Tuning a nanobody against a pRiA4b Orf3-like protein

The starting design is a nanobody that lays all three CDR loops and part of its framework against an acidic, loop-rich surface. That surface belongs to the target, a plasmid pRiA4b Orf3-like domain-containing protein from Rhodospirillales. All structures and binding changes here are computed, and none has been tested at the bench.

Target sequence: MNTPASKPKPTLRLRVTMSGVRGMSRDIEIPASHSLAGLAKAIIGSMGWYFDHAYGFYDALGYHIHDSTVRYELFADMGDDGFMDDGPPAKSVKRAKVGQVFTAPGDKWQFLFDYGDDHRFFVEALGFEEVEIGVKYPRVLARKGKAPPQYPPEDDEDYDEED

Starting nanobody: QVQLVESGGGLAKPGGSLRLSCVATGTISNVISMGWYRQAPGKDRELVAEIYSRGITLYADSVKGRFTISRDDAKNAVYLQMSDLKSEDTAVYYCNIRIRRGGGSSGRRYSYWGQGTRVTVSS

Predicted complex (target, then binder):
């Protein structure tokens, strides 16, 4: 009697958009078992940027990230309770899995990269697929529009967030 | 409104040490971070080290264990102690400060850069 075959491991299709940047998106496929740190690297890589700053994922979608009830930050992996002094302690991005954070289509989180430049992205689960043998993950499924430069010239700061 | 003055660059031999200093002057409030970036000829600017106002530090993988960033809040200064220098560390090094003006997370972010200090490590 053969042991039942292992169930295929799920992947997520995630759509990434950037606050204040119209007509730009990236669709990323990543296994549910991959870390939020792995997702952060994939997002920034899809923009053609260097993965060189601290970052976090926030369940609040508004401008005020401190409204979040759950937050995952690189700072938690560096022996700190998080970027902000108050609220619940930040959770590890290296230990948290993408599938624990995005559990259903339509789940949407804010990704903040570089607390100095305050780059804000929205990450939305589009659906689930199965891991394919021989495919390298994470992968970019679709690219729409041009990402802004990470370090624009000194007199060209067109992407300031407005209230 | 903010000026950054770097110093401490120069020529070093492989395995040697240098200490970079940067002093920020002007209207300095609500500092998010200070840091050091570098740019070698023909390459993009890259983060070397960053220190946040609460003291958390980040380092590029290529410099971990060799470089140490530190900060003197009284002087609005940031330092980069570079040890075990390698030819790959040859670059112009730029100081950076990132500040928020206005309240909370709604405040507008500003980034200021120094003019750079050259570090040359001869192999």
């Amino acid at each position: 009697m053969n042991t039942p075959a292992s169930k295929p491991k799920p992947t997520l299709r995630l759509r990434v958009t950037m606050s204040g940047v119209r007509g730009m998106s990236r669709d990323i496929e990543i296994p549910a078992s991959h870390s939020l740190a792995g997702l952060a690297k994939a997002i920034i890589g899809s923009m053609g940027w260097y993965f060189d700053h601290a970052y976090g994922f926030y369940d609040a979608l508004g401008y005020h990230i401190h409204d979040s009830t759950v937050r995952y930050e690189l700072f938690a992996d560096m022996g700190d309770d998080g970027f902000m002094d108050d609220g619940p302690p930040a959770k590890s991005v290296k230990r948290a899995k993408v599938g624990q954070v995005f559990t259903a289509p339509g789940d949407k989180w804010q990704f903040l990269f570089d607390y100095g430049d305050d780059h804000r992205f929205f990450v939305e689960a589009l659906g689930f697929e199965e891991v394919e043998i021989g495919v390298k993950y994470p992968r970019v499924l679709a690219r729409k529009g041009k990402a802004p430069p990470q370090y624009p010239p000194e007199d060209d700061e067109d992407y300031d967030e407005e209230d | 409104q903010v000026q950054l003055v770097e110093s401490g660059g120069g020529l070093a031999k492989p395995g040697g040490s240098l200490r970079l200093s940067c002093v920020a002057t002007g209207t300095i409030s609500n500092v998010i971070s200070m840091g050091w970036y570098r740019q070698a000829p023909g390459k993009d600017r890259e983060l070397v080290a960053e220190i946040y106002s609460r003291g958390i530090t980040l380092y590029a993988d290529s410099v971990k264990g060799r470089f140490t960033i530190s900060r003197d809040d009284a002087k609005n200064a940031v330092y980069l102690q570079m040890s075990d220098l390698k030819s790959e560390d040859t670059a112009v090094y730029y100081c950076n400060i990132r500040i928020r003006r206005g309240g909370g997370s709604s405040g507008r972010r500003y980034s200021y850069w120094g003019q750079g200090t050259r570090v040359t490590v001869s192999s």

Numbering is sequential along each chain, with no antibody scheme. In the nanobody's CDR2, Tyr52, Ile56 and Leu58 cover a patch around target Ala54, Phe75 and Met78. In CDR3, Arg98 and Arg109 pair with aspartates in the target's Asp114 to Asp118 stretch, which Ile32 of CDR1 also touches. Nanobody Tyr37 and Glu50 hydrogen-bond to target His53. Below, edited residues are always the nanobody's, and their contact partners are the target's.

1. T57I/R109D changes Thr57, which grazes Met78, and Arg109, which forms a salt bridge with Asp118. Computed binding goes down, and no reliable pose emerges. An aspartate at 109 is probably repelled by the acidic loop, though T57I may contribute.

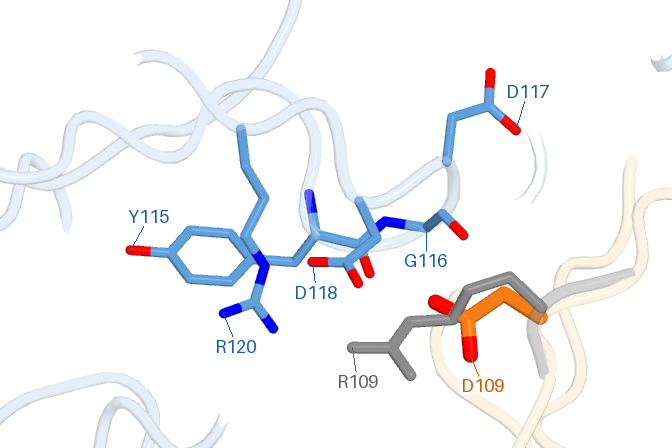
R109D near target Asp117, Asp118 and Arg120, with the old side chain gray, the new one orange and target residues blue. Only one of the repeated predictions is pictured each time, with dashes for its possible hydrogen bonds; a bond that most other predictions lack is treated as absent in the text.

2. I56P/I99L/G104D/S111T replaces Ile56, which rests on Phe75, Met78 and Asp80, and three CDR3 residues with little or no contact. Computed binding drops, leaving the placement uncertain. Proline may distort CDR2.

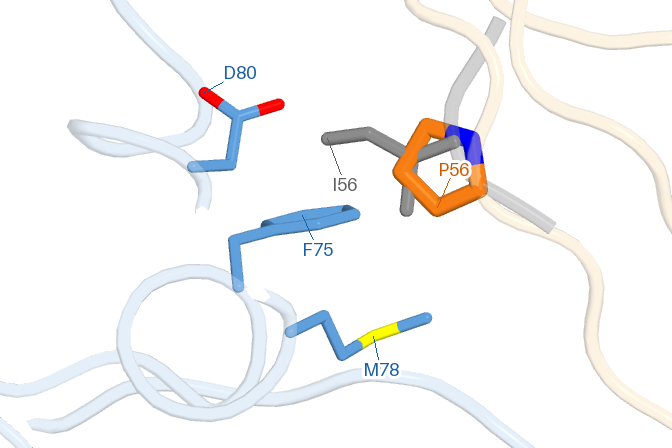
I56P beside target Phe75, Met78 and Asp80.

3. S105K/R108V alters CDR3, where Ser105 hydrogen-bonds to Tyr63 and His64 and Arg108 brushes Asp160. Computed binding goes down. Without a dependable pose, the contacts offer no explanation.

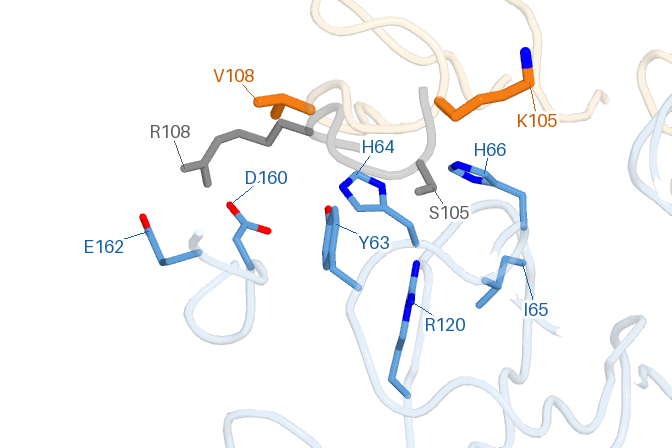
S105K/R108V with target Tyr63, His64 and Asp160.

4. I32V/Y52S/I56N/S105A edits Ile32 on Tyr115 and Gly116, Tyr52 and Ile56 on Phe75, and Ser105 at His64. Computed binding falls, and the pose is unresolved. Polar replacements in CDR2 plausibly cover the target's phenyl ring less well.

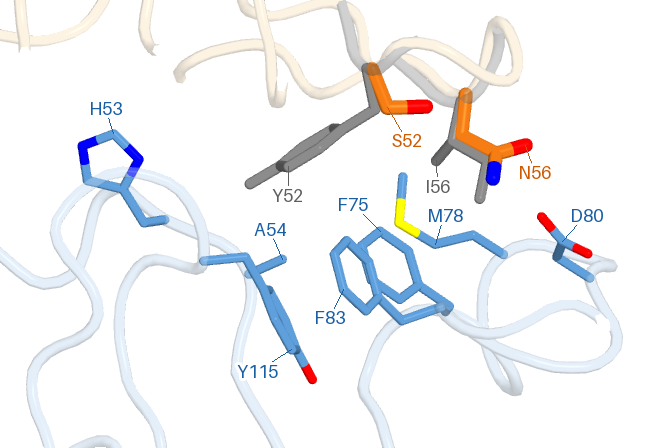
Y52S/I56N near target Ala54, Phe75 and Met78.

5. I56K/S105P puts lysine where Ile56 meets Phe75, Met78 and Asp80, and proline where Ser105 bonds to Tyr63 and His64. Computed binding goes down, so the starting design remains the current lead. There is no trustworthy pose to show why.

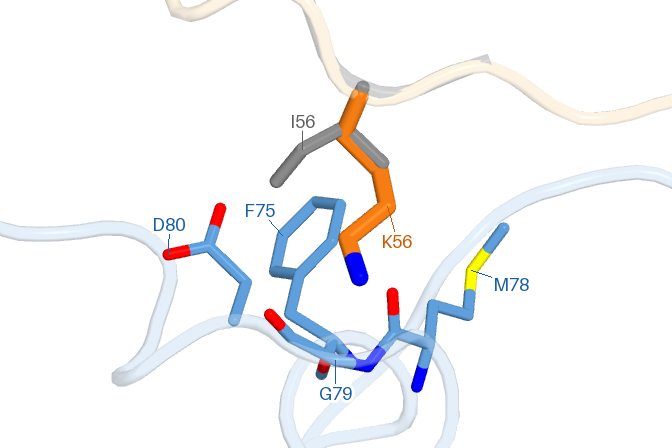
I56K beside target Phe75, Met78 and Asp80.

6. L58Y/R98K changes Leu58, which lies against His53, Ala54 and Met78, and Arg98, which pairs with Asp114 and Asp117. Computed binding goes up sharply, and this becomes the current lead. Tyr58 adds contact with Asp52, Lys98 keeps the Asp117 bridge, and nanobody Tyr52 and Ile56 now reach target Phe83. Broader CDR2 packing may explain the gain, but neither edit is tested alone.

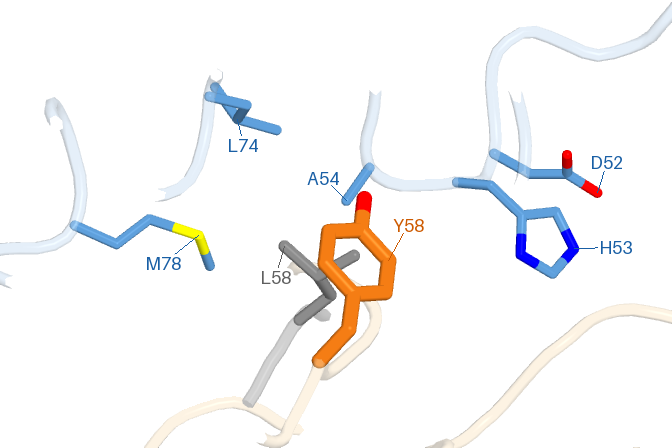
L58Y among target Asp52, His53, Ala54 and Met78.

7. R54H/I56K replaces Arg54, paired with Asp85, and Ile56, now against Phe75, Asp80 and Phe83. Computed binding rises, and both edits carry forward. His54 lies on Phe83 and hydrogen-bonds to its backbone. Lys56 keeps the packing while adding a salt bridge to Asp80 and a bond to the Gly82 backbone. Its greasy stem and charged tip seem suited to this mixed surface. The same lysine lost in trial 5, so the accompanying residues appear to matter.

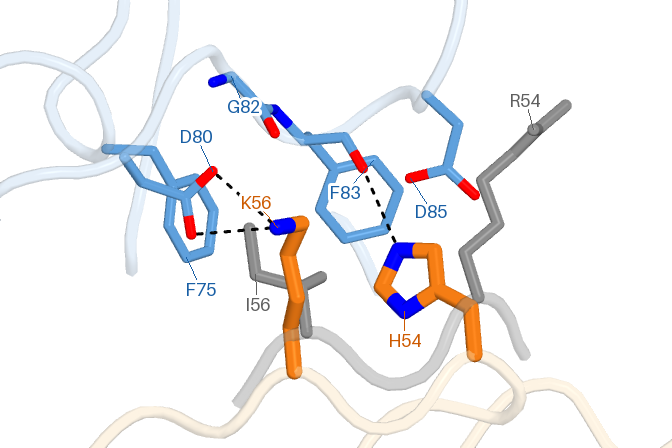
R54H/I56K with target Asp80, Gly82, Phe83 and Asp85.

8. Y52A removes the CDR2 ring that sits against Phe83 and Tyr115. Computed binding goes down steeply, with no credible pose. This single edit shows that the prediction depends on Tyr52, probably because a methyl group cannot span the two target aromatics.

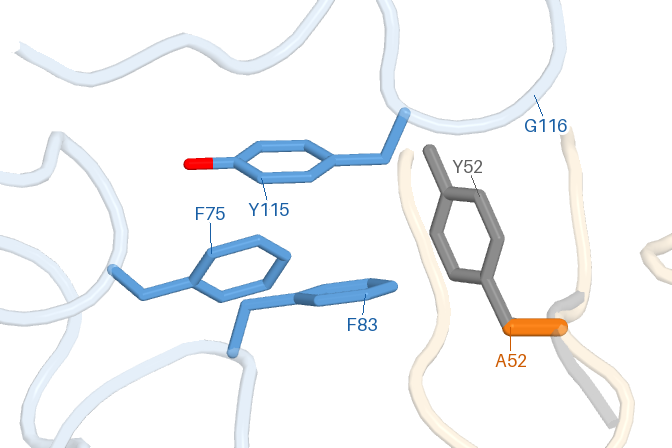
Y52A near target Phe75, Phe83 and Tyr115.

9. Y52I/S105Q changes that same ring, along with Ser105, which now only skims His64. Computed binding goes down. Ile52 touches Phe75, Phe83 and Tyr115, and Gln105 bonds to Tyr63 and His64, but nanobody His54 loses its bond to Phe83. A branched side chain may seat CDR2 less well than a flat ring.

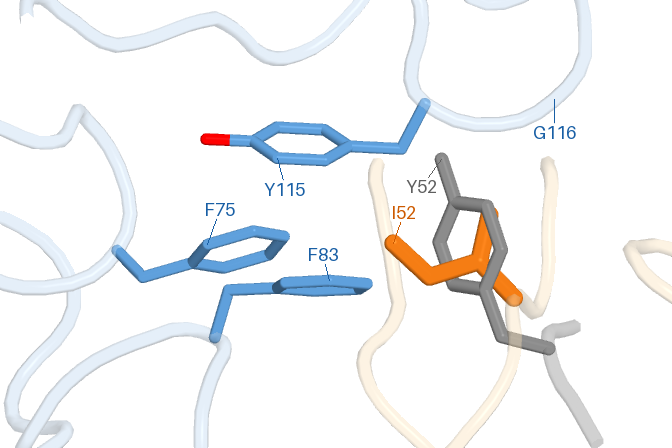
Y52I among target Phe75, Phe83 and Tyr115.

10. I32T edits a CDR1 residue in only light contact with Tyr115 and Gly116. Up goes computed binding, and Thr32 joins the current lead. It hydrogen-bonds to the Gly116 backbone, while nanobody Arg100 gains contact with Tyr63 and a salt bridge to Asp118. A small polar side chain likely suits the exposed backbone in this pose.

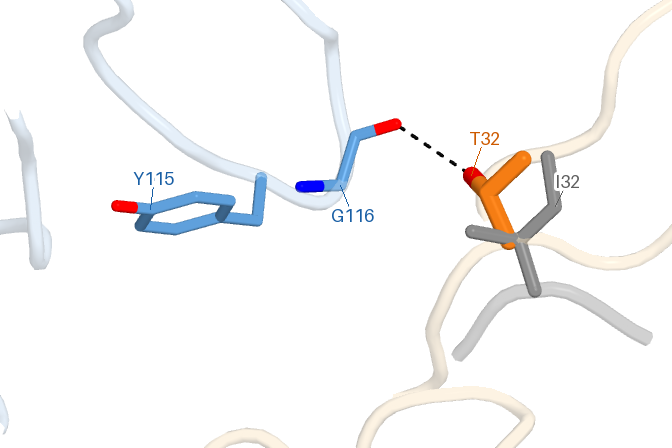
I32T beside target Tyr115 and Gly116.

11. R108Y replaces a CDR3 arginine that just reaches Asp158. Computed binding holds about level, and the edit is not kept. Tyr108 finds no lasting partner, suggesting that this position contributes little.

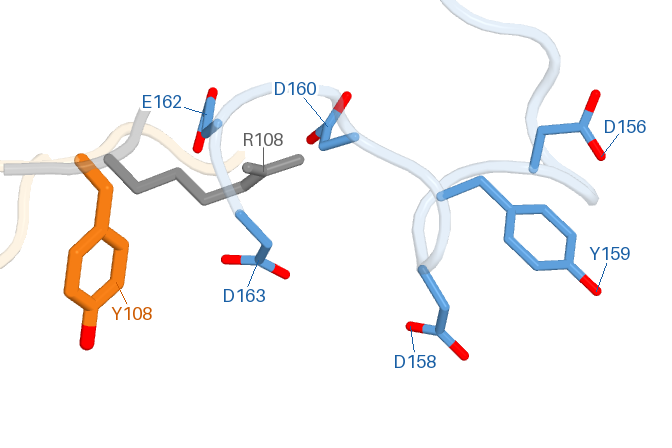
R108Y near target Asp158, Tyr159 and Asp160.

12. R109S/Y110N changes Arg109, bonded to Asp117 and Asp118, and Tyr110, which brushes Asp158 and Tyr159. Computed binding is essentially unchanged, and the current lead stands. Ser109 bonds to the Gly116 backbone, and Asn110 has no steady contact. The Arg109 salt bridge therefore looks dispensable, which favors repulsion over its loss as the explanation for trial 1.

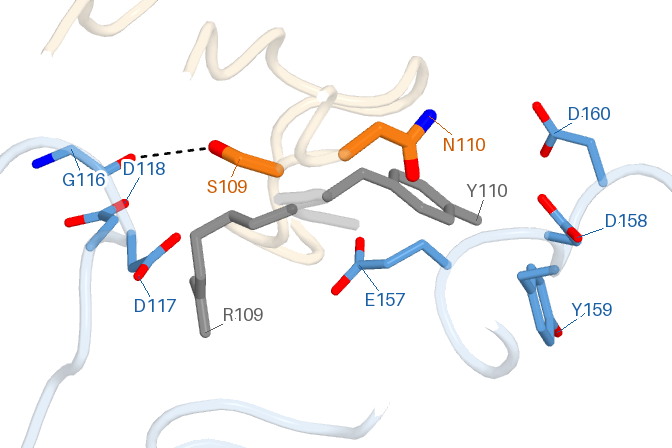
R109S/Y110N with target Gly116, Asp118, Asp158 and Tyr159.

13. S33K/E50G/Y52W/Y110Q replaces Glu50, bonded to His53, and Tyr52, against Phe83 and Tyr115, plus the marginal Ser33 and Tyr110. Computed binding plunges, and no clear pose forms. Tryptophan may be too bulky, or the His53 bond may be missed.

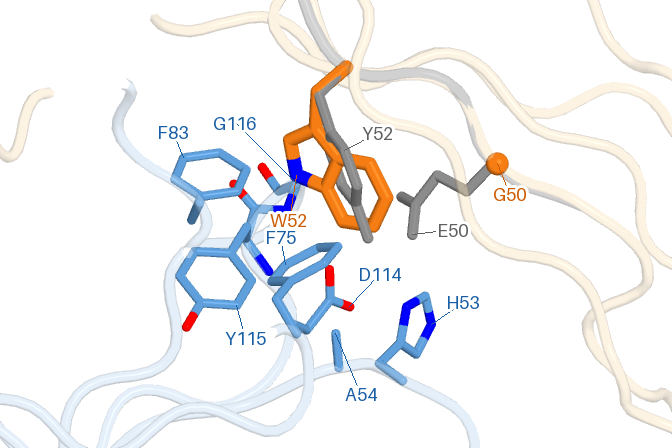
E50G/Y52W near target His53, Phe83 and Tyr115.

14. G104W/S105N/R108F/Y110R reworks CDR3, where Gly104 grazes Tyr63, Ser105 rests on it, and Arg108 and Tyr110 skim Asp158. Computed binding stays about the same, so nothing is kept. Trp104 spreads across Tyr63, Arg120 and Phe122, Asn105 bonds to Ser19, Phe108 meets Tyr159, and Arg110 bonds to Glu154. Nanobody Arg100 loses its hold on Tyr63, which may offset these additions.

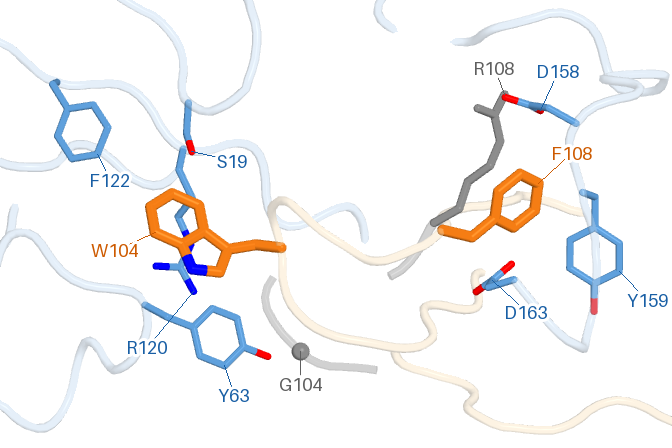
G104W/R108F with target Tyr63, Arg120, Phe122 and Tyr159.

15. T32I/S33N/Y58L/S105P reverts Thr32, bonded to Gly116, and Tyr58, on His53, Ala54 and Met78. It also changes Ser33 near Gly116 and Ser105 on Tyr63. Computed binding goes up, and all four edits enter the current lead. The pose shifts: Leu58 now meets Leu74, Phe75 and Met78, and framework Arg45 pairs with target Asp52. Ile32 rests on Gly116, Asn33 stays peripheral, and Pro105 lies on Tyr63. The new seating may be why the reversions are tolerated, though no single edit can take the credit.

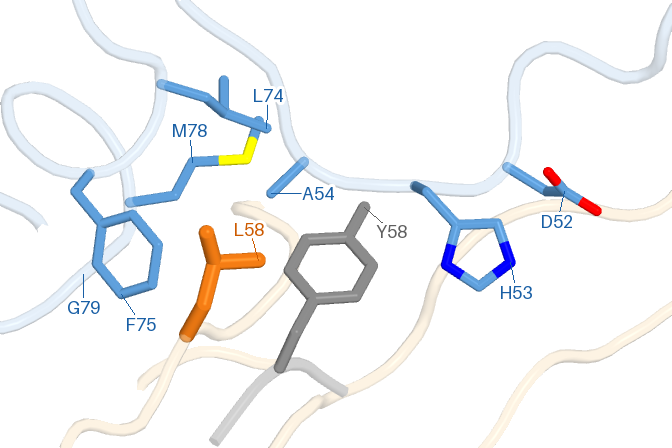
Y58L among target Leu74, Phe75 and Met78.

16. Y52D/Y110H replaces Tyr52, now nestled against Phe75, Phe83 and Tyr115, and Tyr110, which grazes Asp117. Computed binding goes far down, with no settled pose. Burying a carboxylate among aromatic rings is the likely cost.

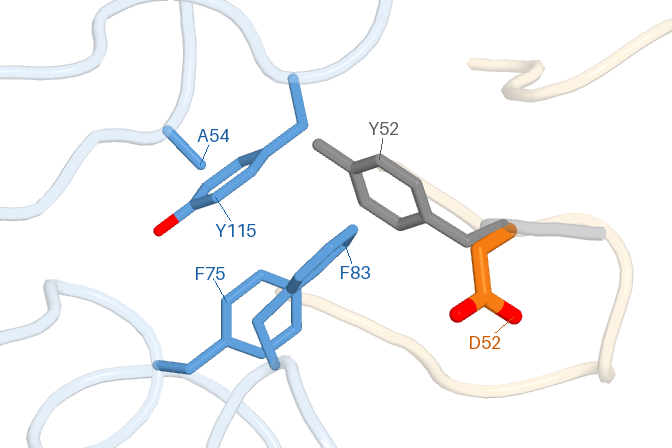
Y52D near target Phe75, Phe83 and Tyr115.

17. Y52F/K56S/L58I/S111K changes Tyr52 in that aromatic cluster, Lys56 at Gly82 and Asp85, Leu58 on the helix bearing Met78, and Ser111 on Tyr151. Computed binding drops heavily, and the pose is uncertain. Disturbing three CDR2 contacts together may be responsible, so the value of the tyrosine hydroxyl alone stays unknown.

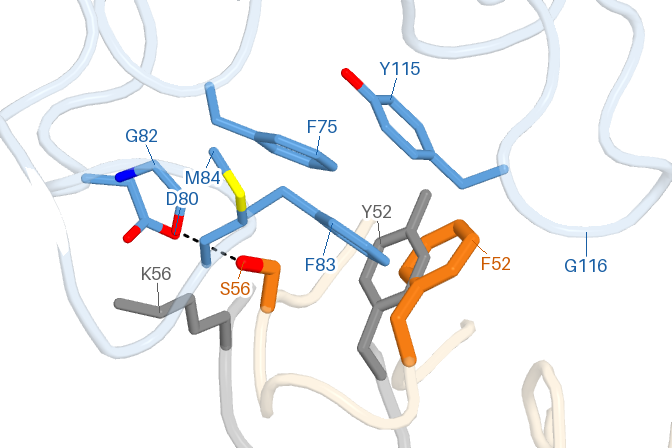
Y52F/K56S with target Phe75, Gly82, Phe83 and Tyr115.

18. L58I/K98H/R109Y/Y112N replaces Leu58 on the same helix, Lys98 paired with Asp114 and Asp117, Arg109 paired with Asp118, and Tyr112 bonded to Glu154. Computed binding goes down by a wide margin, without a reliable pose. Removing two positive charges from beside the acidic loop is a plausible cause.

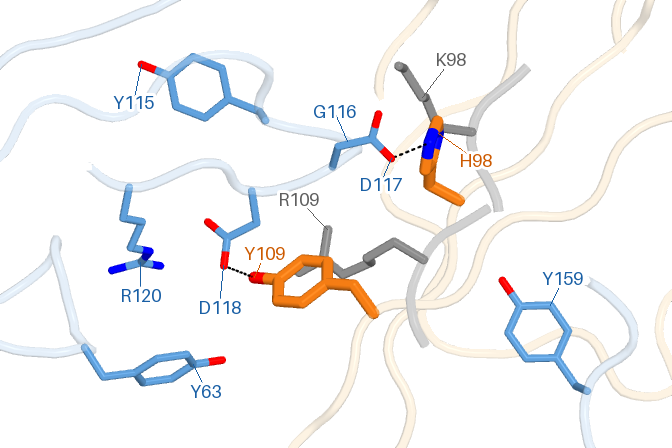
K98H/R109Y near target Gly116, Asp117 and Asp118.

The best design overall comes from trial 15. It differs from the start by S33N/R54H/I56K/R98K/S105P, with far better computed binding and a confidently predicted interface.

Final nanobody: QVQLVESGGGLAKPGGSLRLSCVATGTISNVINMGWYRQAPGKDRELVAEIYSHGKTLYADSVKGRFTISRDDAKNAVYLQMSDLKSEDTAVYYCNIKIRRGGGPSGRRYSYWGQGTRVTVSS

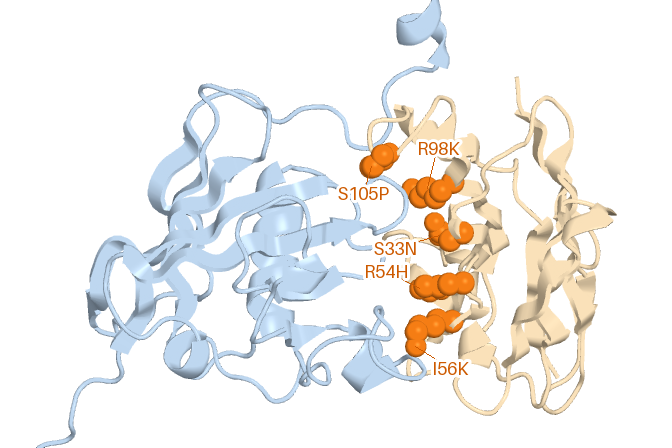
The final complex, with the target pale blue, the nanobody pale orange and side chains that differ from the start as orange spheres.

The predictions favor a binder whose CDR2 covers the target's Phe75, Phe83 and Tyr115. Tyr52 is central, and every variant replacing it loses, although only alanine is tried alone. Around it, the favored combination is His54 and Lys56, which both pack and hydrogen-bond along the target's Gly82 to Asp85 loop, and a hydrophobic residue at 58, leucine or tyrosine depending on the pose.

The models also favor a positive side chain at binder position 98, facing target Asp114 and Asp117, and they retain the bonds from binder Tyr37 and Glu50 to target His53. Position 32 can meet target Gly116 with threonine or isoleucine, according to context. The predictions argue against a small or charged residue at 52, an acid at 109, and removing the charges at 98 and 109 together. Extra CDR3 contacts toward the target's acidic tail bring no clear computed gain.